Side-chain replacements in a minibinder against endoribonuclease YbeY

The target is endoribonuclease YbeY from Synechococcales.

Target sequence: MIELDLAFDPAPDAVVDATDGDLLRARLRNPEDWITDLSDWLQTMRQLAPPACPDSVGKASMFSLGLQLTDDATIAELNGNWRQKPEPTDVLSFAALEKAPPFSGDPCLELGDIIVSVPTARRQATEHGHALLWELRWLVSHGFLHLLGWDHPDEAQLAAMLRRQEQLLNNGGMVLGEGKRGVDGSQRSTAAS

Starting binder sequence: MSFTLSNRARRALRRLMHVDDVSDDDFEVTAEVEDDPDSDTVIITLYVYYPGGSFSLTYRAYN

All structures here are computed, and the effects on binding are predictions that no experiment has tested.

1. N63Q lengthens the binder's C-terminal residue, which lies against target Arg83 and hydrogen-bonds to Thr89. The design ranks about level with the start, and Asn63 stays. The glutamine touches the same target residues but directs its hydrogen bond to Arg83, while binder Val42 loses contact with that arginine. Exchanging one polar partner for another appears to gain nothing.

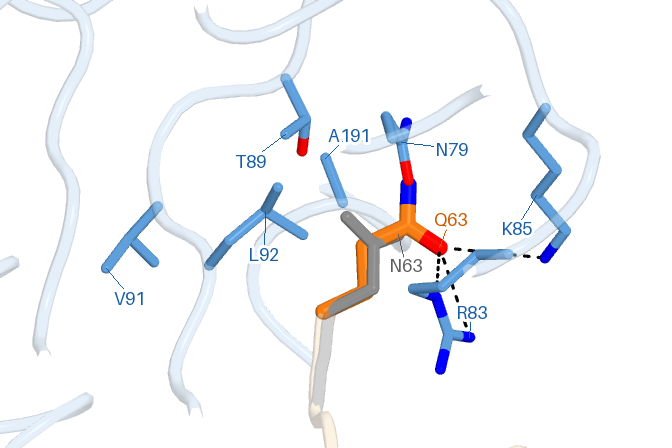
N63Q, with the old side chain in gray, the new one in orange, and target residues including Arg83 and Thr89 in blue. Each close-up shows one of several predicted models, with close polar atoms joined by dashes; the description keeps to bonds found in a majority of the models.

2. R8Y and R60W put aromatic rings in place of two binder arginines. Arg8, in the helix, forms a salt bridge with target Glu110; Arg60, in the third strand, pairs with the backbone of target Ala95 and rests on Leu97. The design ranks lower than the start and is dropped. Tyr8 touches target Ala96 and Glu110 without the charge pairing, and Trp60 lies against target Glu98 and Lys99. Binder Thr58 also loses its backbone bond to target Leu97. Either the missing salt bridge or the loosened strand could be responsible.

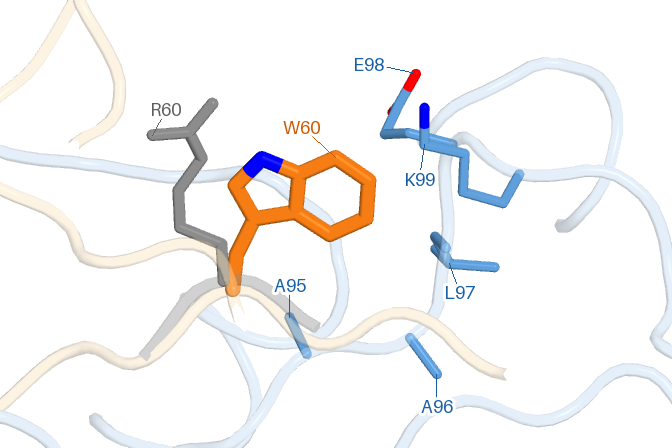
R60W beside the target segment from Ala95 to Lys99.

3. N7H changes a helix residue that only grazes target Asp9. It comes with Y62N in the third strand, where tyrosine lies against target Ser93, Ala95, His146 and Asp151. Predicted binding is worse than at the start, and neither replacement is kept. His7 gains a hydrogen bond to target Asp9. Asn62 preserves the backbone bond to target Ser93 but packs only against His146, so the loss of aromatic surface may outweigh the new bond.

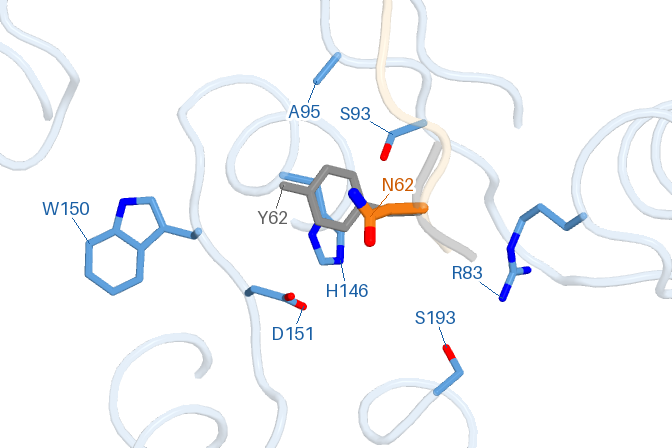
Y62N among target Ser93, Ala95, His146 and Asp151.

4. F3K places a positive charge early in the binder helix, where phenylalanine has no lasting contact with the target. The ranking hardly moves, and the start remains the best design so far. Lysine finds no steady partner either, which probably explains why so different a side chain matters so little in this setting.

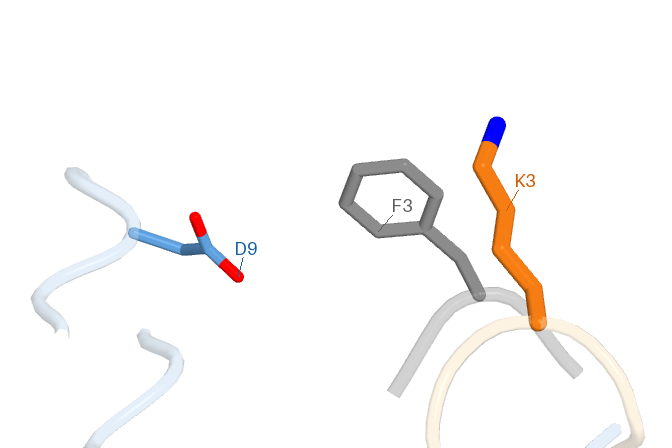
F3K shown with target Asp9.

5. L5V shortens a helix side chain that sits against target Trp82 and Phe94. This design scores about the same as the start and is not taken forward. Valine still reaches the tryptophan but no longer the phenylalanine, suggesting that leucine's contact with the latter contributes little.

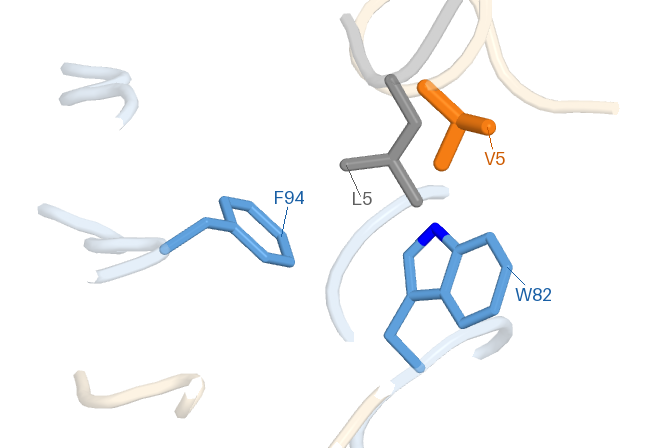
L5V next to target Trp82 and Phe94.

6. S2D adds a negative charge just ahead of the binder helix, where serine brushes target Leu78 and Trp82. Predicted binding is essentially unchanged, so the starting sequence stands. Aspartate lies against target Trp82 and hydrogen-bonds to it, while binder Met1 loses its contact with that ring. The gain and the loss may cancel.

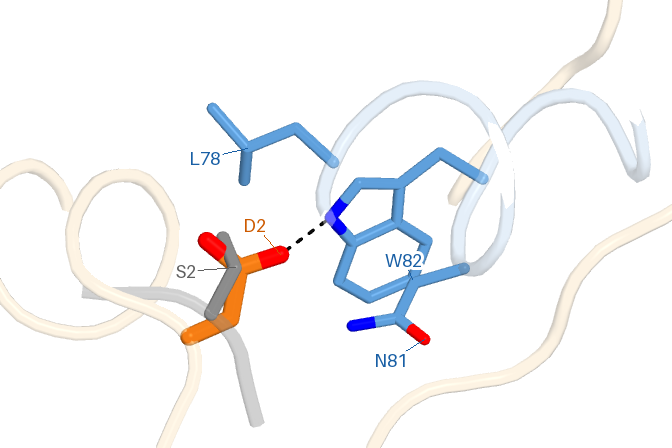
S2D near target Leu78, Asn81 and Trp82.

7. I44V trims a second-strand residue that contacts target Trp82 and Phe94, and Y62R removes the ring lying on target Ser93, Ala95, His146 and Asp151. The pair scores below the start and is discarded. Val44 falls short of target Phe94. Arg62 forms a salt bridge with target Asp151 but gives up the packing on Ser93 and Ala95, and binder Asn63 loses its contacts too. The charge pair seems not to repay the lost packing, although the two replacements cannot be judged separately.

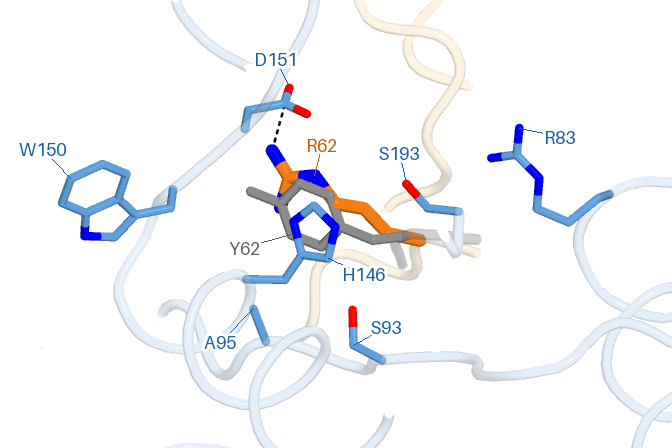
Y62R with target Ser93, Ala95, His146 and Asp151.

8. S2P and L5F alter the beginning of the binder helix. The serine lightly touches target Leu78 and Trp82, and the leucine rests on target Trp82 and Phe94. The design ranks higher than the start and becomes the best design so far. Pro2 settles against target Leu78 and Phe5 against target Phe94; elsewhere, binder Val42 and Phe55 reach target Trp82 and Phe103, respectively. Proline may stiffen the entry to the helix, and both new residues offer nonpolar surface to a nonpolar patch. The credit belongs to the pair.

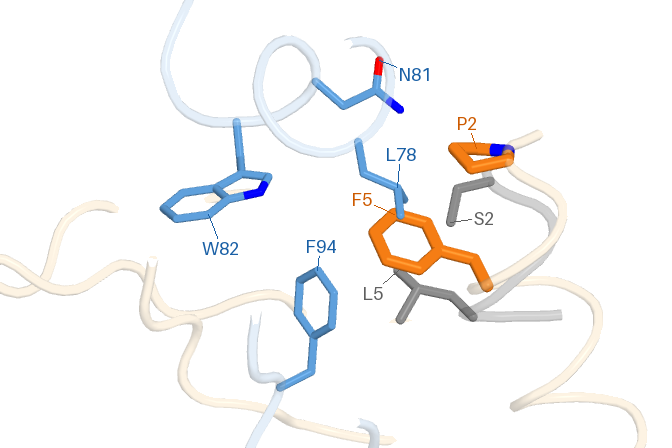
S2P and L5F with target Leu78, Asn81, Trp82 and Phe94.

9. A61L enlarges a third-strand residue whose methyl group now touches target Trp82 and Phe94. The modelled interaction gets weaker than in the best design so far, and the design is set aside. Leucine extends to target Arg83 and Leu92 as well, but binder Asp40 and Arg11 lose hydrogen bonds to target Arg83 and Gly112, respectively, and binder Val42 leaves target Trp82. These mixed changes offer no clear explanation.

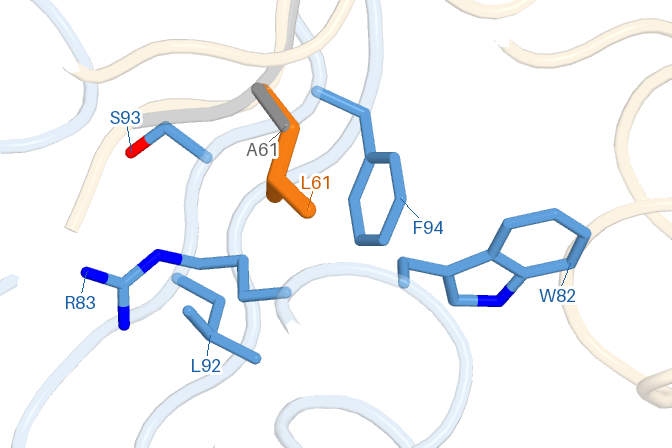
A61L among target Trp82, Arg83, Leu92 and Phe94.

10. L16N changes a helix residue that lies on target Phe103. T58I changes a third-strand residue that touches target Leu97 and makes backbone hydrogen bonds with it and Glu98. Together they rank worse than the best design so far and are not retained. Ile58 keeps the pairing with target Leu97 and touches Glu98, but the hydrogen bond to the glutamate is gone. Asn16 presents a polar amide to target Phe103. Either the lost bond or the poorer match to that ring could account for the decline.

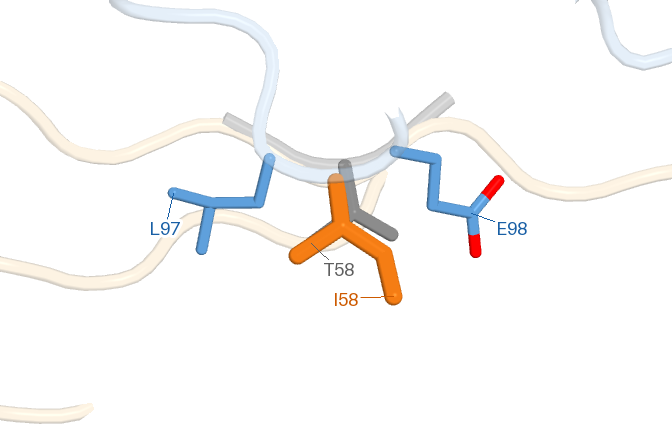
T58I beside target Leu97 and Glu98.

11. L16I reshapes the helix side chain on target Phe103, while R60Q removes the charge from the strand residue that pairs with target Ala95 and leans on Leu97. The result is predicted to bind worse than the best design so far, which stays in place. Both positions keep their partners, and Ile16 adds target Pro102, so the contacts explain little. Isoleucine's lower preference for helices might contribute, as might the loss of positive charge near an acidic surface.

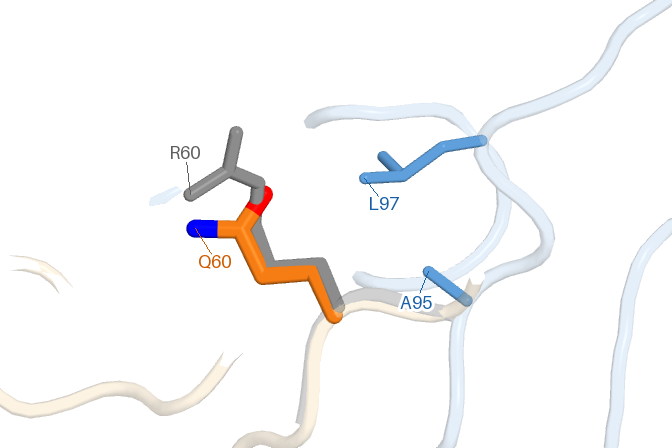
R60Q alongside target Ala95 and Leu97.

12. Y59R replaces a third-strand ring that covers target Phe94, Ala95 and Ala96. N63F replaces the terminal asparagine, which at this stage hydrogen-bonds to target Asn79 and touches Leu92. The design scores below the best design so far, and both replacements are dropped. Arg59 gains a salt bridge to target Glu98 but loses Ala95, while Phe63 contacts target Trp82, Arg83 and Leu92 without the hydrogen bond. A charge beside nonpolar residues, or the loss of the terminal polar contact, may be the cost.

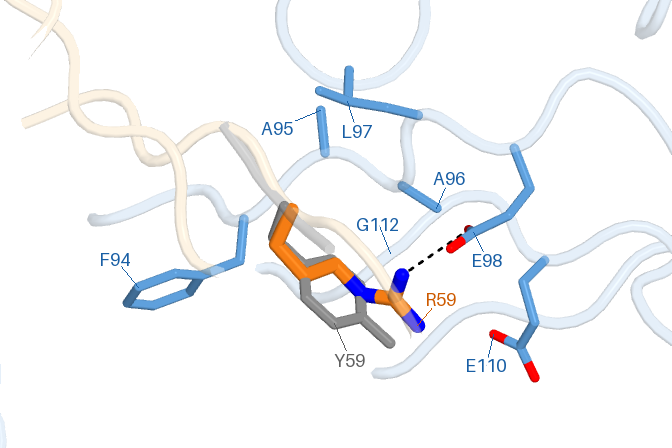
Y59R near target Phe94, Ala95, Ala96 and Glu98.

13. V42P and I44L both fall in the binder's second strand, where the valine touches target Trp82 and the isoleucine touches target Trp82 and Phe94. This design ranks far lower than the best design so far and is discarded. Leu44 keeps both aromatic partners, but Pro42 scarcely reaches the tryptophan, and binder Asp40 loses its backbone bond to target Arg83. Proline lacks a backbone NH and fits poorly within a sheet, so a distorted strand is a plausible cause, though I44L may share the blame.

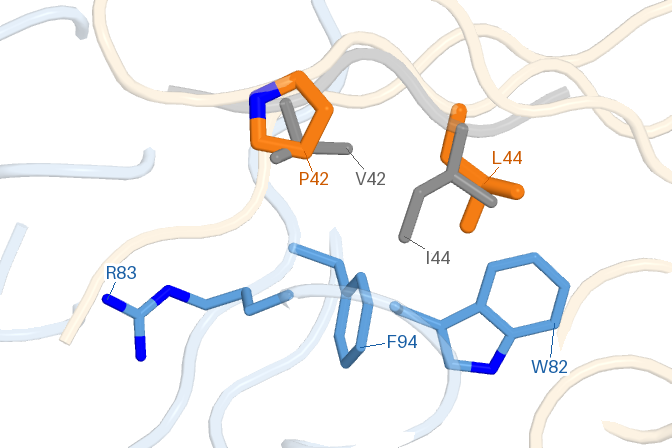
V42P and I44L with target Trp82, Arg83 and Phe94.

14. F3K and A61L now come together. In the best design so far, Phe3 in the helix rests against target Asp9, and Ala61 in the third strand touches target Trp82 and Phe94. The modelled interaction gets stronger, and both replacements are carried forward. Lys3 forms a salt bridge with target Asp9, Leu61 contacts target Trp82, Arg83, Leu92 and Phe94, and binder Thr4 gains contact with target Phe94 and Asp113. Since A61L alone ranks lower on the same background and loses the same contacts, lysine appears to tip the balance, probably through its salt bridge. Yet F3K makes no difference to the starting design, so its value seems to depend on the residues around it.

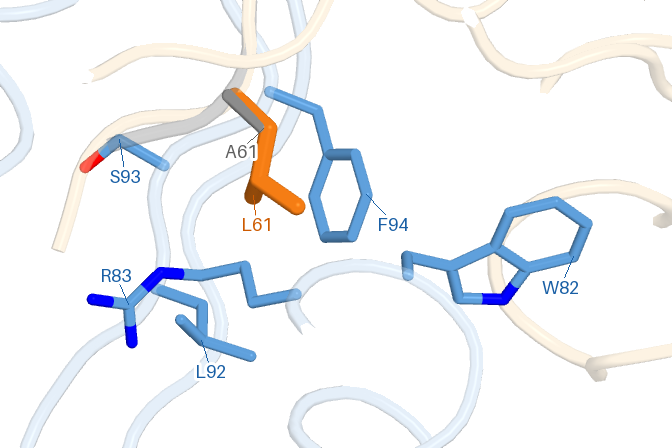
A61L with target Trp82, Arg83, Leu92, Ser93 and Phe94.

15. R8K and L16R change two helix residues: the arginine paired with target Glu110 and the leucine on target Phe103. The design ranks worse than the best design so far, and neither replacement is adopted. Lys8 bridges to target Asp113 instead and touches Phe94, while binder Thr4 loses its packing on target Phe94, Asp113 and Ile115. Arg16 remains against target Phe103. The lysine may disturb the threonine's seat, or a charged residue may suit the phenyl ring less well than leucine does.

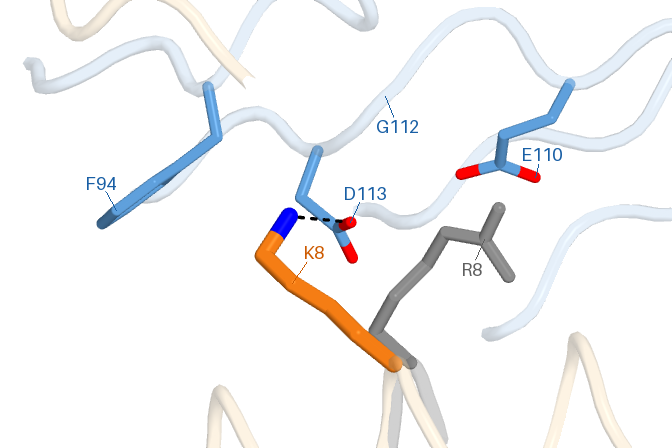
R8K among target Phe94, Glu110, Gly112 and Asp113.

16. T4V exchanges a hydroxyl for a methyl group in the binder helix, where threonine hydrogen-bonds to target Gln68 and lies against Phe94, Asp113 and Ile115. The design scores above the best design so far, and the replacement is kept. Valine gives up the hydrogen bond but holds the same packing partners. As the only replacement, it accounts for the gain, probably because a nonpolar group is cheaper to bury beside target Phe94 and Ile115 than a hydroxyl that must shed water.

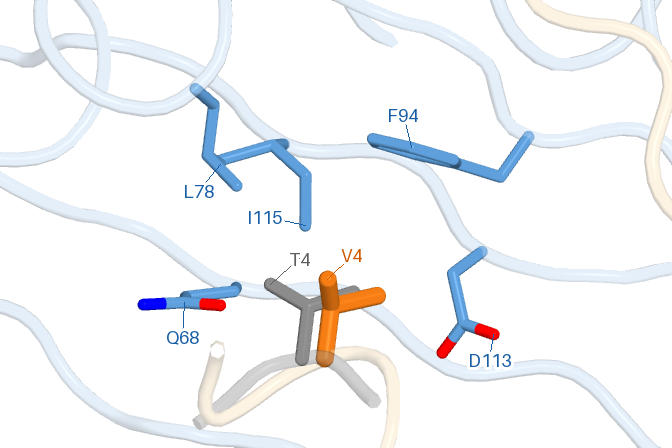
T4V with target Gln68, Phe94, Asp113 and Ile115.

The best design overall is design 16, which carries S2P, F3K, T4V, L5F and A61L. It ranks far above the start, and its interface is predicted with confidence.

Final binder sequence: MPKVFSNRARRALRRLMHVDDVSDDDFEVTAEVEDDPDSDTVIITLYVYYPGGSFSLTYRLYN

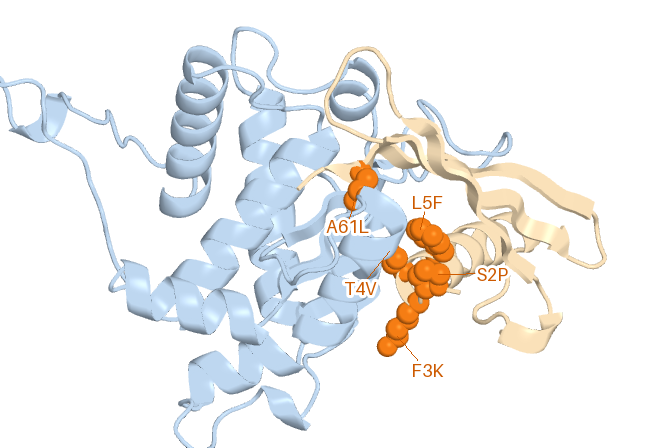
The whole final complex, with the target in pale blue, the binder in pale orange, and the side chains that differ from the start as orange spheres.

The predictions favor nonpolar cover for the target patch formed by Leu78, Trp82, Leu92, Phe94 and Ile115. Binder Pro2, Val4, Phe5, Ile44, Tyr59 and Leu61 supply most of it. Among these, only Val4 shows a benefit on its own; Pro2 and Phe5 arrive together, and Leu61 is favored only in company with Lys3. Farther along the helix, binder Leu16 covers target Phe103, and every design that replaces it ranks lower, though always with a second replacement present.

The favored designs also pair the backbone of binder residues 58, 60 and 62 with target Leu97, Ala95 and Ser93, and keep a tyrosine at 62 against target His146 and Asp151. Positive side chains on the helix meet the target's acids: binder Lys3 pairs with target Asp9, and binder Arg8, Arg11 and Arg15 share target Glu98, Asp106, Glu110 and Asp113.

On the evidence of paired replacements, the predictions argue against proline in the binder's second strand, against removing its rings at 59 and 62, and against giving up its arginines at 8 and 60. A new hydrogen bond or salt bridge does not reliably improve predicted binding when existing packing is lost along the way.